Biochemist: The target is the IS66 family insertion sequence element accessory protein TnpB.

Its sequence is MIRVDSIWLATEPMDMRAGTETALARVVAVFGAANPHCAYLFANRRANRMKVLVHDGVGIWLAARRLNQGRFFWPGVRHGSEVELDAEQLQALVLGLPWQRVGAGGIISVL

The starting minibinder is MAKAFFDGNYFAVYFSDGDFIKFRFYSDEYKEKIEKLYEKIKEKLEEGKEEEAFQIFLSFLISLARGENQ

Structure prediction before any mutation:
Amino acid sequence: MIRVDSIWLATEPMDMRAGTETALARVVAVFGAANPHCAYLFANRRANRMKVLVHDGVGIWLAARRLNQGRFFWPGVRHGSEVELDAEQLQALVLGLPWQRVGAGGIISVL
Amino acid sequence: MAKAFFDGNYFAVYFSDGDFIKFRFYSDEYKEKIEKLYEKIKEKLEEGKEEEAFQIFLSFLISLARGENQ
Repeated sequence: MIRVDSIWLATEPMDMRAGTETALARVVAVFGAANPHCAYLFANRRANRMKVLVHDGVGIWLAARRLNQGRFFWPGVRHGSEVELDAEQLQALVLGLPWQRVGAGGIISVL
Repeated sequence: MAKAFFDGNYFAVYFSDGDFIKFRFYSDEYKEKIEKLYEKIKEKLEEGKEEEAFQIFLSFLISLARGENQ
């Protein structure tokens, strides 16, 4: 089954001028492995470009995305070396929106 | 200029601004589903709708993360 069970964000910047193979090597360096059913997120120092590497169980996706204006809301290293996101947080992050108040950890809909 | 191609084991989509989406199979499982995704993205690129093409990929990625049946 193709799926993503965990989404991990690396808080340290990655040099976006490096090629695709460097992104995989960075995943191994930061997370120890490119595990099946995991997504891994990286950004440059300016946080105006990001890459996502996804192992969905049957193959590996690598996508690069930039913002024309502004920057992705990337947590600093003071939040640890890595941060876990849920699906709604991932969506907001990739759209260039504030995400830490989204999903189970952000927007509270309890009455 | 945006472009897309697929050789059966690898597909790549390059957007006009240098953004991209790349995929490499290492298993033939779900190949038809991934091929259908590629064709949807390619169709939007051929219409000149690059942001819609990216949103198709994003929706797919989010559906995988939500555990939706696809």

Structural biologist: Every structure and outcome here is a computed prediction, with no binding measurements behind it.

Biochemist: The binder's Ala65, in its second helix, rests against the target's Val4 and Ala87. What consequence does A65Y have for binding?

Structural biologist: Binding is predicted to weaken. Tyrosine keeps both contacts and reaches the target's Ile7 and Asp86, but the binder's Arg66 loses its salt bridge to the target's Glu88. The ring may be too bulky for this spot, so alanine stays.

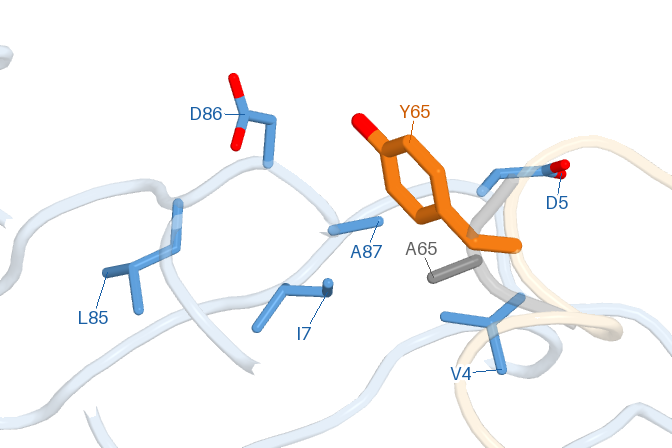
A65Y near the target's Val4, Ile7, Asp86 and Ala87, with the old side chain gray, the new one orange and target residues blue. Here and below, any dashes link polar atoms that lie close in one sampled model; the text goes by what most predictions agree on, which may be fewer bonds.

Biochemist: Phe23, on the binder's third strand, lies against the target's Gly59, Ile60 and Trp61. Would F23H hurt how the binder sticks?

Structural biologist: No, it should actually help. Histidine keeps all three contacts and adds a hydrogen bond to the target's Asp56. It probably suits the site because it is still a flat ring but has nitrogens to offer a nearby carboxylate. This variant becomes the running best.

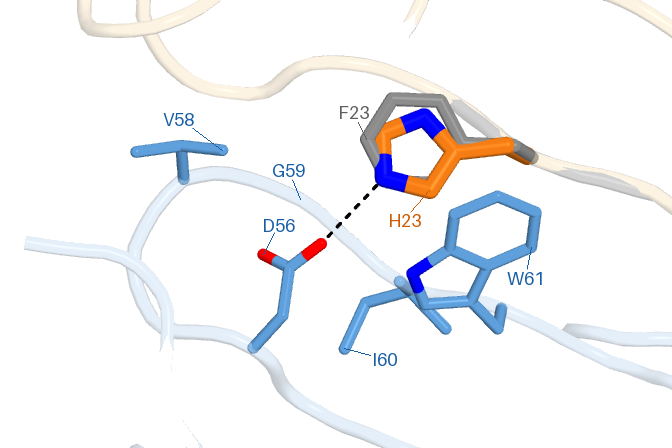
F23H with the target's Asp56, Val58, Gly59, Ile60 and Trp61.

Biochemist: Back to the binder's Ala65, beside the target's Val4 and Ala87. Does the A65M variant bind more tightly than the running best?

Structural biologist: No, less tightly, according to the prediction. Like tyrosine, methionine extends to the target's Ile7 and Asp86 without any benefit. Since both a rigid ring and a flexible chain do worse, I infer that the position favors a small residue.

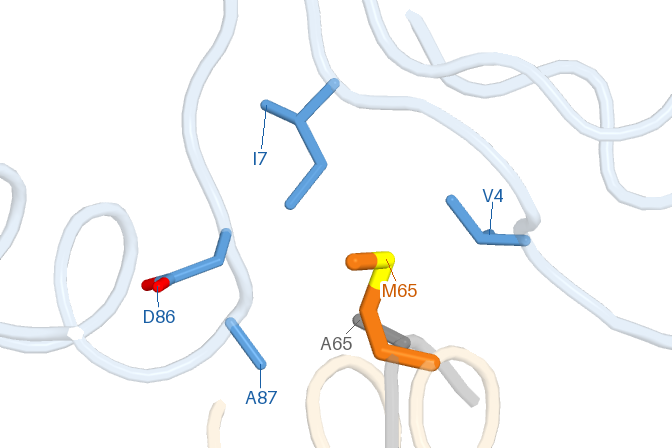
A65M with the target's Val4, Ile7, Asp86 and Ala87.

Biochemist: Leu64, in the binder's second helix, touches the target's Ile2, Arg3 and Val4, with a backbone hydrogen bond to Val4. If I drop L64F from the panel, do I miss a better binder?

Structural biologist: No, drop it; predicted binding declines sharply. Phenylalanine keeps those interactions, but the binder's Phe60 loses the target's Ile2. The larger ring may crowd its neighbors, though the contacts hardly explain so big a decline.

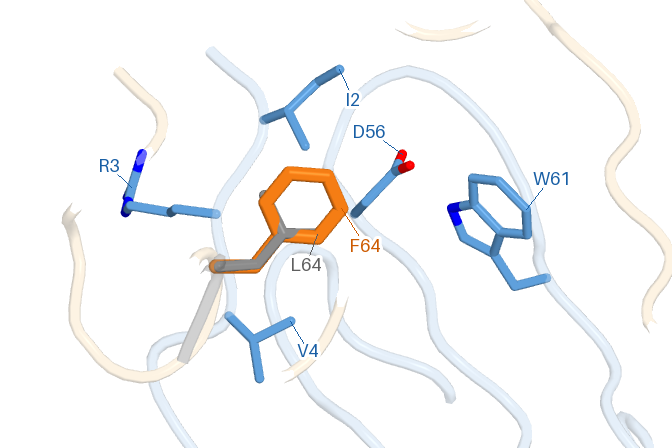
L64F with the target's Ile2, Arg3, Val4, Asp56 and Trp61.

Biochemist: Asp17 sits in a binder loop, touching the target's Arg66. Would ordering D17N give me a better binder than I have now?

Structural biologist: No, an equivalent one is expected. Asparagine keeps the contact and adds a hydrogen bond involving the backbone, while the binder's Asp19 gains a salt bridge to that arginine. The charge at position 17 seems dispensable, but the swap isn't carried forward.

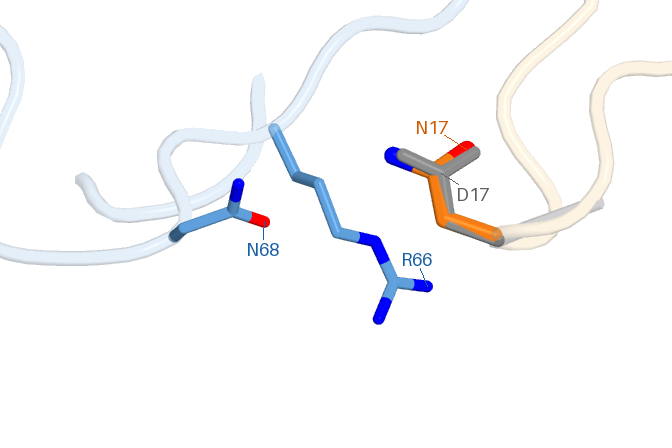
D17N with the target's Arg66 and Asn68.

Biochemist: Leu61, in the binder's second helix, nestles against the target's Val54 and Leu90. What does L61S do to binding?

Structural biologist: Predicted binding becomes much weaker. The variant can't be placed on the target with confidence, so I can't describe its contacts. A small, polar serine would presumably leave a gap where leucine covers two hydrophobic side chains.

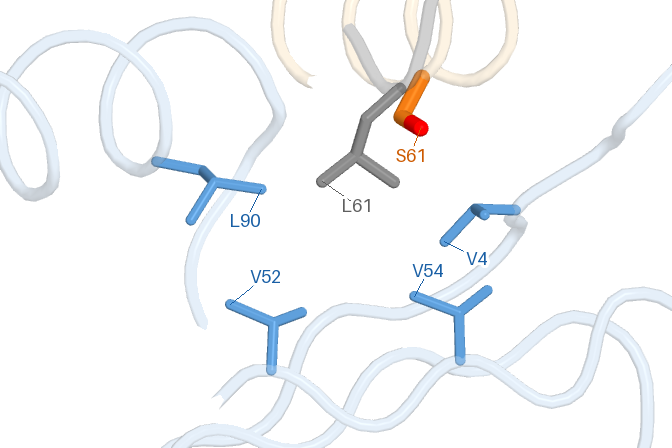
L61S with the target's Val4, Val52, Val54 and Leu90.

Biochemist: The binder's His23 hydrogen-bonds to the target's Asp56 and lies along Gly59, Ile60 and Trp61. Would H23I hurt?

Structural biologist: Yes, it's predicted to hurt badly. Isoleucine retains only Trp61, and the binder's Phe11 and Ile21 both lose touch with that tryptophan. This branched side chain can't hydrogen-bond, and it probably can't lie against the target as either ring does.

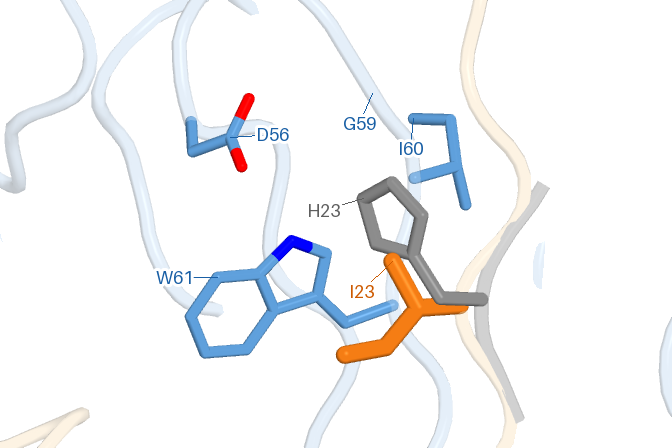
H23I with the target's Asp56, Gly59, Ile60 and Trp61.

Biochemist: Phe11, on the binder's second strand, touches the target's Trp61. Does the F11M variant bind more tightly than the running best?

Structural biologist: Yes, more tightly in the prediction. Methionine touches the same tryptophan and nothing else changes, so the contacts don't explain the gain. Perhaps a flexible chain fits more easily among the binder residues surrounding Trp61. The running best now carries F23H and F11M.

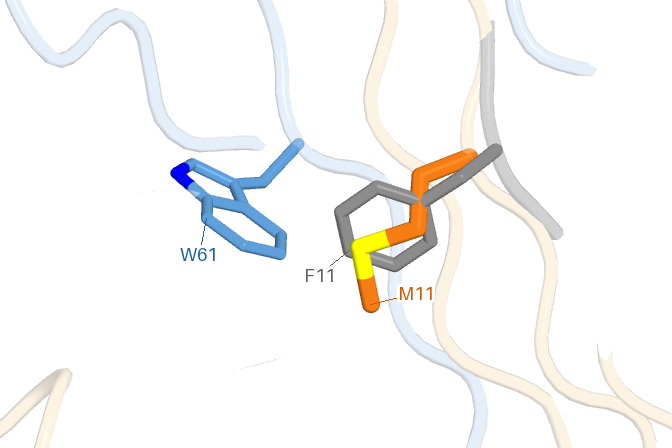
F11M with the target's Trp61.

Biochemist: Phe20, on the binder's third strand, covers the target's Lys51, Leu62, Ala63 and Ala64, and pairs with Ala64 through the backbone. Would skipping F20V mean missing a better binder?

Structural biologist: No, skip it; binding is expected to decline. The backbone hydrogen bond survives, but the packing against all four residues disappears. Valine generally suits strands, yet it seems too short to cover this surface.

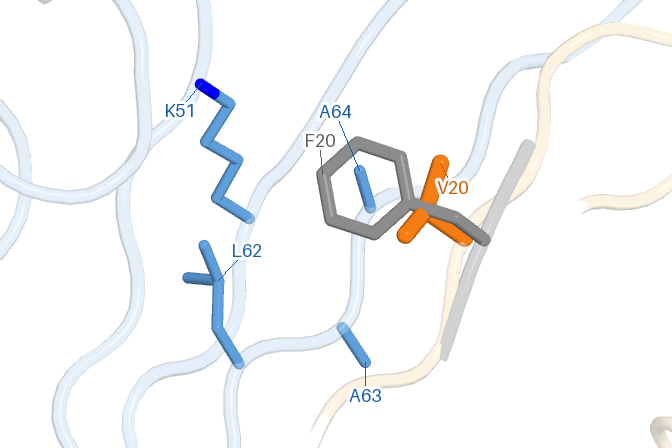
F20V with the target's Lys51, Leu62, Ala63 and Ala64.

Biochemist: Leu37, in the binder's first helix, also leans on the target's Trp61. Would ordering L37Q get me a better binder?

Structural biologist: No, a worse one by the prediction. Glutamine makes no lasting contact with the target, and the binder's Met11 loses Trp61 too. A polar amide likely unsettles the hydrophobic cluster around that ring.

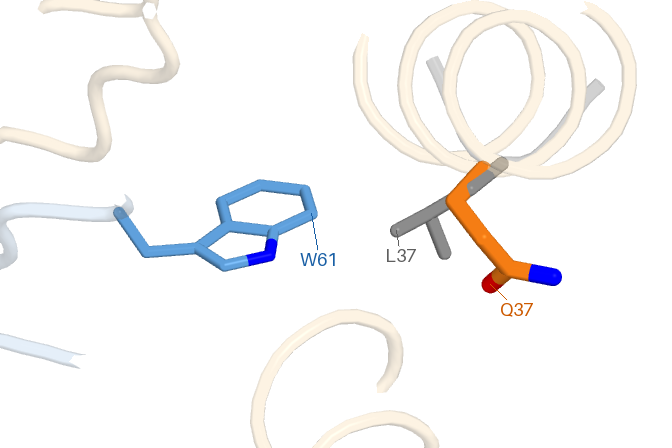
L37Q with the target's Trp61.

Biochemist: The binder's Leu64 still meets the target's Ile2, Arg3 and Val4. With Met11 in place, what consequence does L64F have?

Structural biologist: Binding is again computed to be much weaker. Phenylalanine holds leucine's contacts, but the binder's Lys33 and Phe60 lose the target's Ile2, although Ile34 picks it up, and the binder's Ala65 loses the target's Val4. The disturbance of Phe60 in both backgrounds supports the idea of crowding.

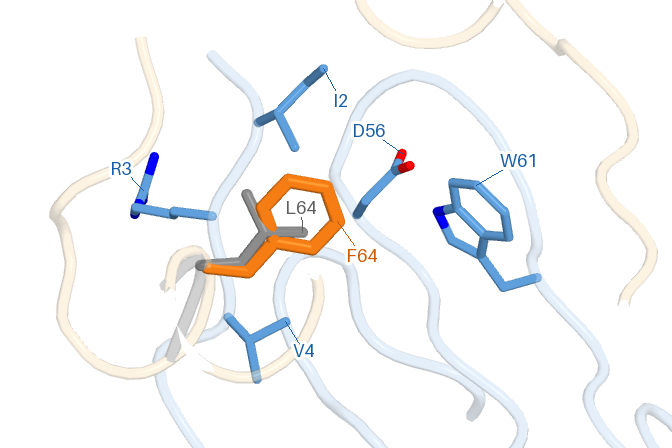
L64F in the Met11 background, with the target's Ile2, Arg3, Val4, Asp56 and Trp61.

Biochemist: Phe60 itself, in the binder's second helix, spans the target's Ile2 and Trp61. Would F60W hurt how the binder sticks?

Structural biologist: Yes, it's expected to hurt. Tryptophan touches both residues, but the binder's Leu64 loses its backbone hydrogen bond to the target's Val4. The extra bulk may nudge the target's N-terminal segment out of position.

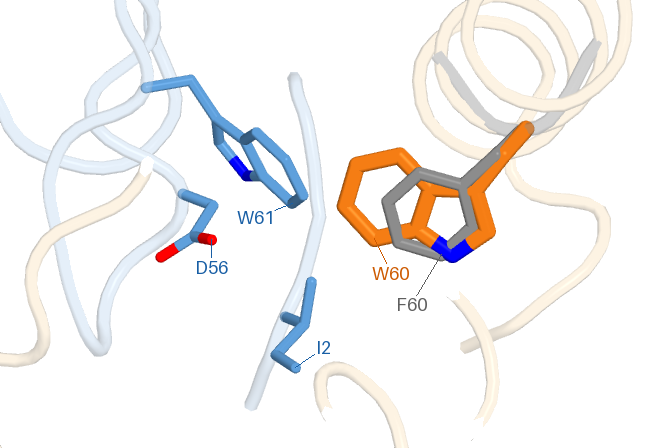
F60W with the target's Ile2, Asp56 and Trp61.

Biochemist: Phe57, one turn earlier in that binder helix, contacts the target's Trp61 and Ala63. Does the F57L variant bind more tightly than the running best?

Structural biologist: No, far less tightly, as modelled. Leucine holds no stable contact with the target, and the binder's His23 comes away from the target's Gly59 and Ile60. Being hydrophobic is apparently not enough here; the ring's reach and flat face probably matter.

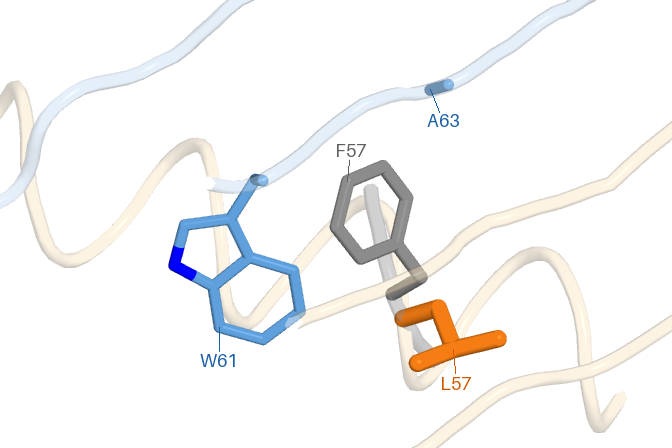
F57L with the target's Trp61 and Ala63.

Biochemist: Lys22, on the binder's third strand, makes a backbone hydrogen bond with the target's Leu62. If I leave out K22L, am I missing a better binder?

Structural biologist: No, it should bind about the same. Leucine keeps that bond, and a few contacts elsewhere shift with little net effect. Strand pairing uses main-chain atoms, which likely explains the tolerance. Lysine stays.

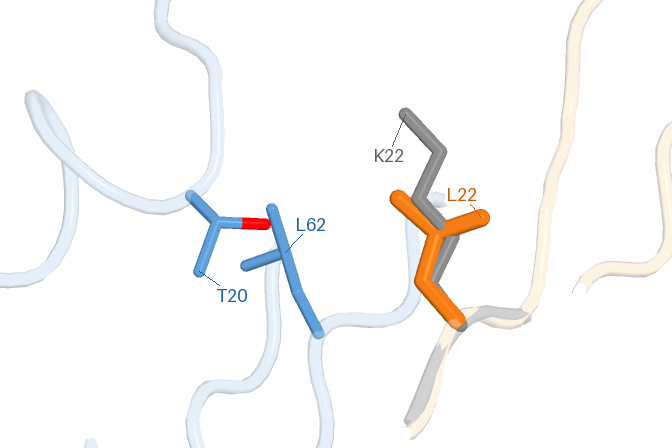
K22L with the target's Thr20 and Leu62.

Biochemist: In the running best, the binder's Asp17 has a hydrogen bond involving the backbone with the target's Arg66. Would ordering D17N in this background give me a better binder?

Structural biologist: No, the prediction is again for an equivalent one. Asparagine preserves the bond, and the binder's Asp19 once more gains a salt bridge to that arginine. Similar size and polarity seem sufficient, and aspartate stays.

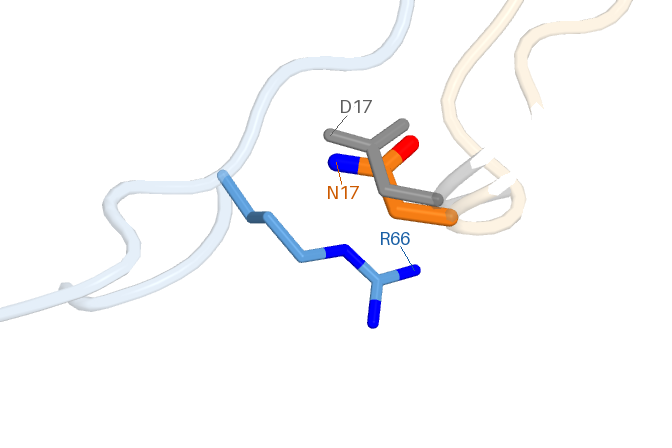
D17N in the Met11 background, with the target's Arg66.

Biochemist: Take the binder's His23 again, with its bond to the target's Asp56 and its contacts with Gly59, Ile60 and Trp61. What consequence does H23M have?

Structural biologist: Modelled binding becomes much weaker. Methionine keeps only Trp61, and the binder shifts on the target, with its Asp19 no longer resting on the target's Ala64 and Arg65. Together with the phenylalanine and isoleucine results, this suggests that a flat ring seats the binder and a hydrogen bond improves the fit.

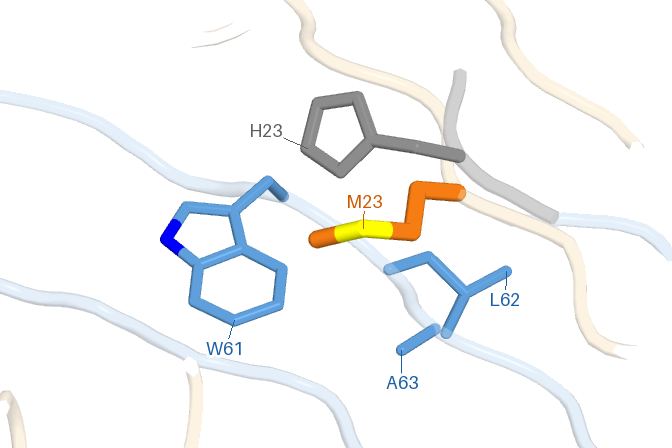
H23M with the target's Trp61, Leu62 and Ala63, the earlier binder overlaid on the variant's pose.

Biochemist: Arg24, next along the binder's strand, pairs with the target's Ile60 through the backbone. Would R24F hurt?

Structural biologist: No, the prediction shows no real effect. Phenylalanine keeps the pairing and adds a contact with the target's Thr20. As at position 22, the backbone seems to do the important work, so arginine stays.

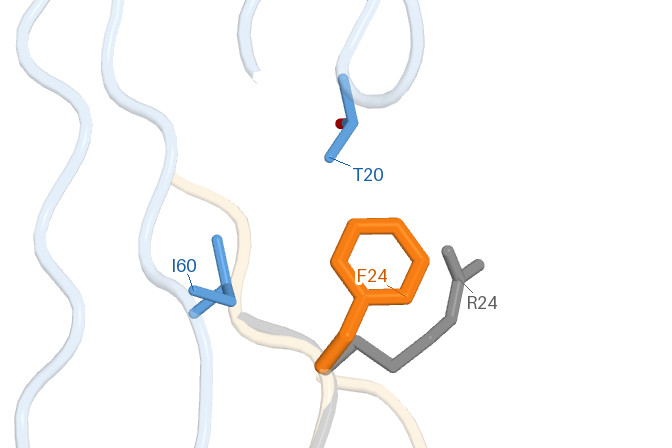
R24F with the target's Thr20 and Ile60.

Biochemist: Return to the binder's loop residue Asp17, hydrogen-bonded to the target's Arg66. Does the D17F variant bind more tightly than the running best?

Structural biologist: No, it's predicted to bind far less tightly. No reliable placement emerges, so any explanation is tentative. Aspartate and asparagine both suit tight turns, and a large hydrophobic ring might distort the loop leading into the pairing strand.

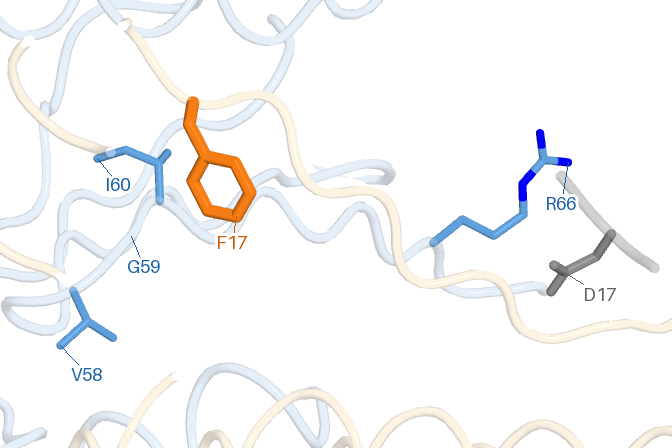
D17F overlaid on the earlier design's pose, with the target's Val58, Gly59, Ile60 and Arg66.

Biochemist: The binder's own Arg66, in its second helix, forms a salt bridge with the target's Glu88. Would dropping R66V mean missing a better binder?

Structural biologist: No, it's expected to bind about the same. Valine gives up the salt bridge and only grazes the target's Ala87. That charge pair probably contributes little, as is common where water competes for the charges. The swap isn't kept.

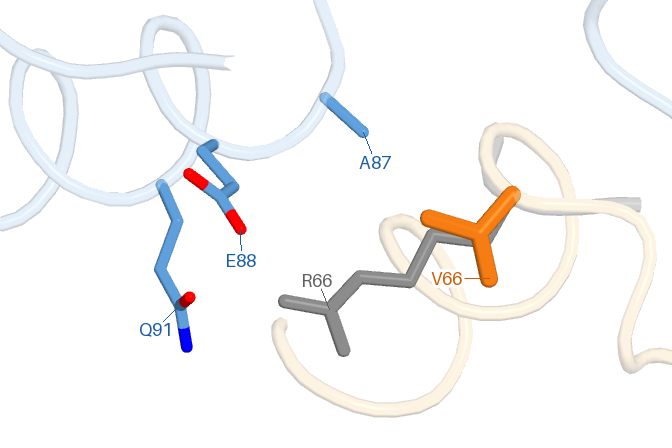
R66V with the target's Ala87, Glu88 and Gln91.

Biochemist: Which design comes out best overall?

Structural biologist: The one carrying F23H and F11M. It is predicted to bind far better than the starting design, and its interface is modelled with confidence.

Its sequence is MAKAFFDGNYMAVYFSDGDFIKHRFYSDEYKEKIEKLYEKIKEKLEEGKEEEAFQIFLSFLISLARGENQ

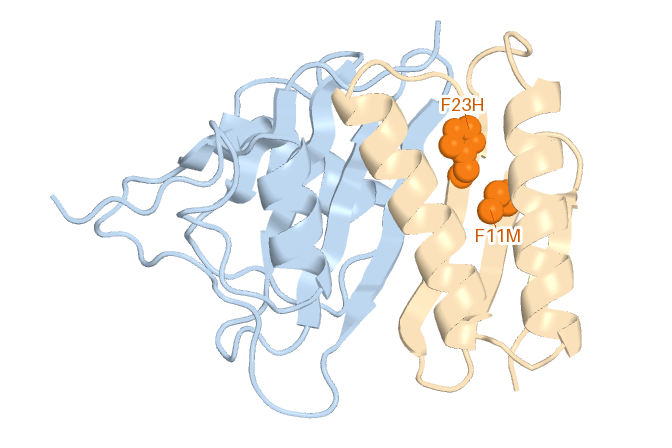
The final complex, with the target pale blue, the binder pale orange and the side chains that differ from the start as orange spheres.

Biochemist: So what does this target want from a binder?

Structural biologist: The predictions favor a strand that pairs with the target's Ile60, Leu62 and Ala64, backed by a hydrophobic cluster around its Trp61. On the binder's strand, they favor a broad side chain like phenylalanine at 20, and histidine at 23, where a flat ring can also bond to the target's Asp56. Around the tryptophan, they prefer methionine at binder position 11, leucine at 37 and phenylalanine at 57 and 60. Further along the binder's second helix, they favor leucine at 61 against the target's Val54 and Leu90, leucine at 64 against its N-terminal segment, and a small alanine at 65.

Binder positions 22, 24 and 66 tolerate the swaps tried, and 17 accepts aspartate or asparagine. The predictions argue against extra bulk at 17, 60, 64 and 65, polar residues at 37 and 61, and giving up the ring at 20, 23 or 57. Touching more of the target doesn't by itself improve predicted binding; the size and shape of each side chain appear to matter more.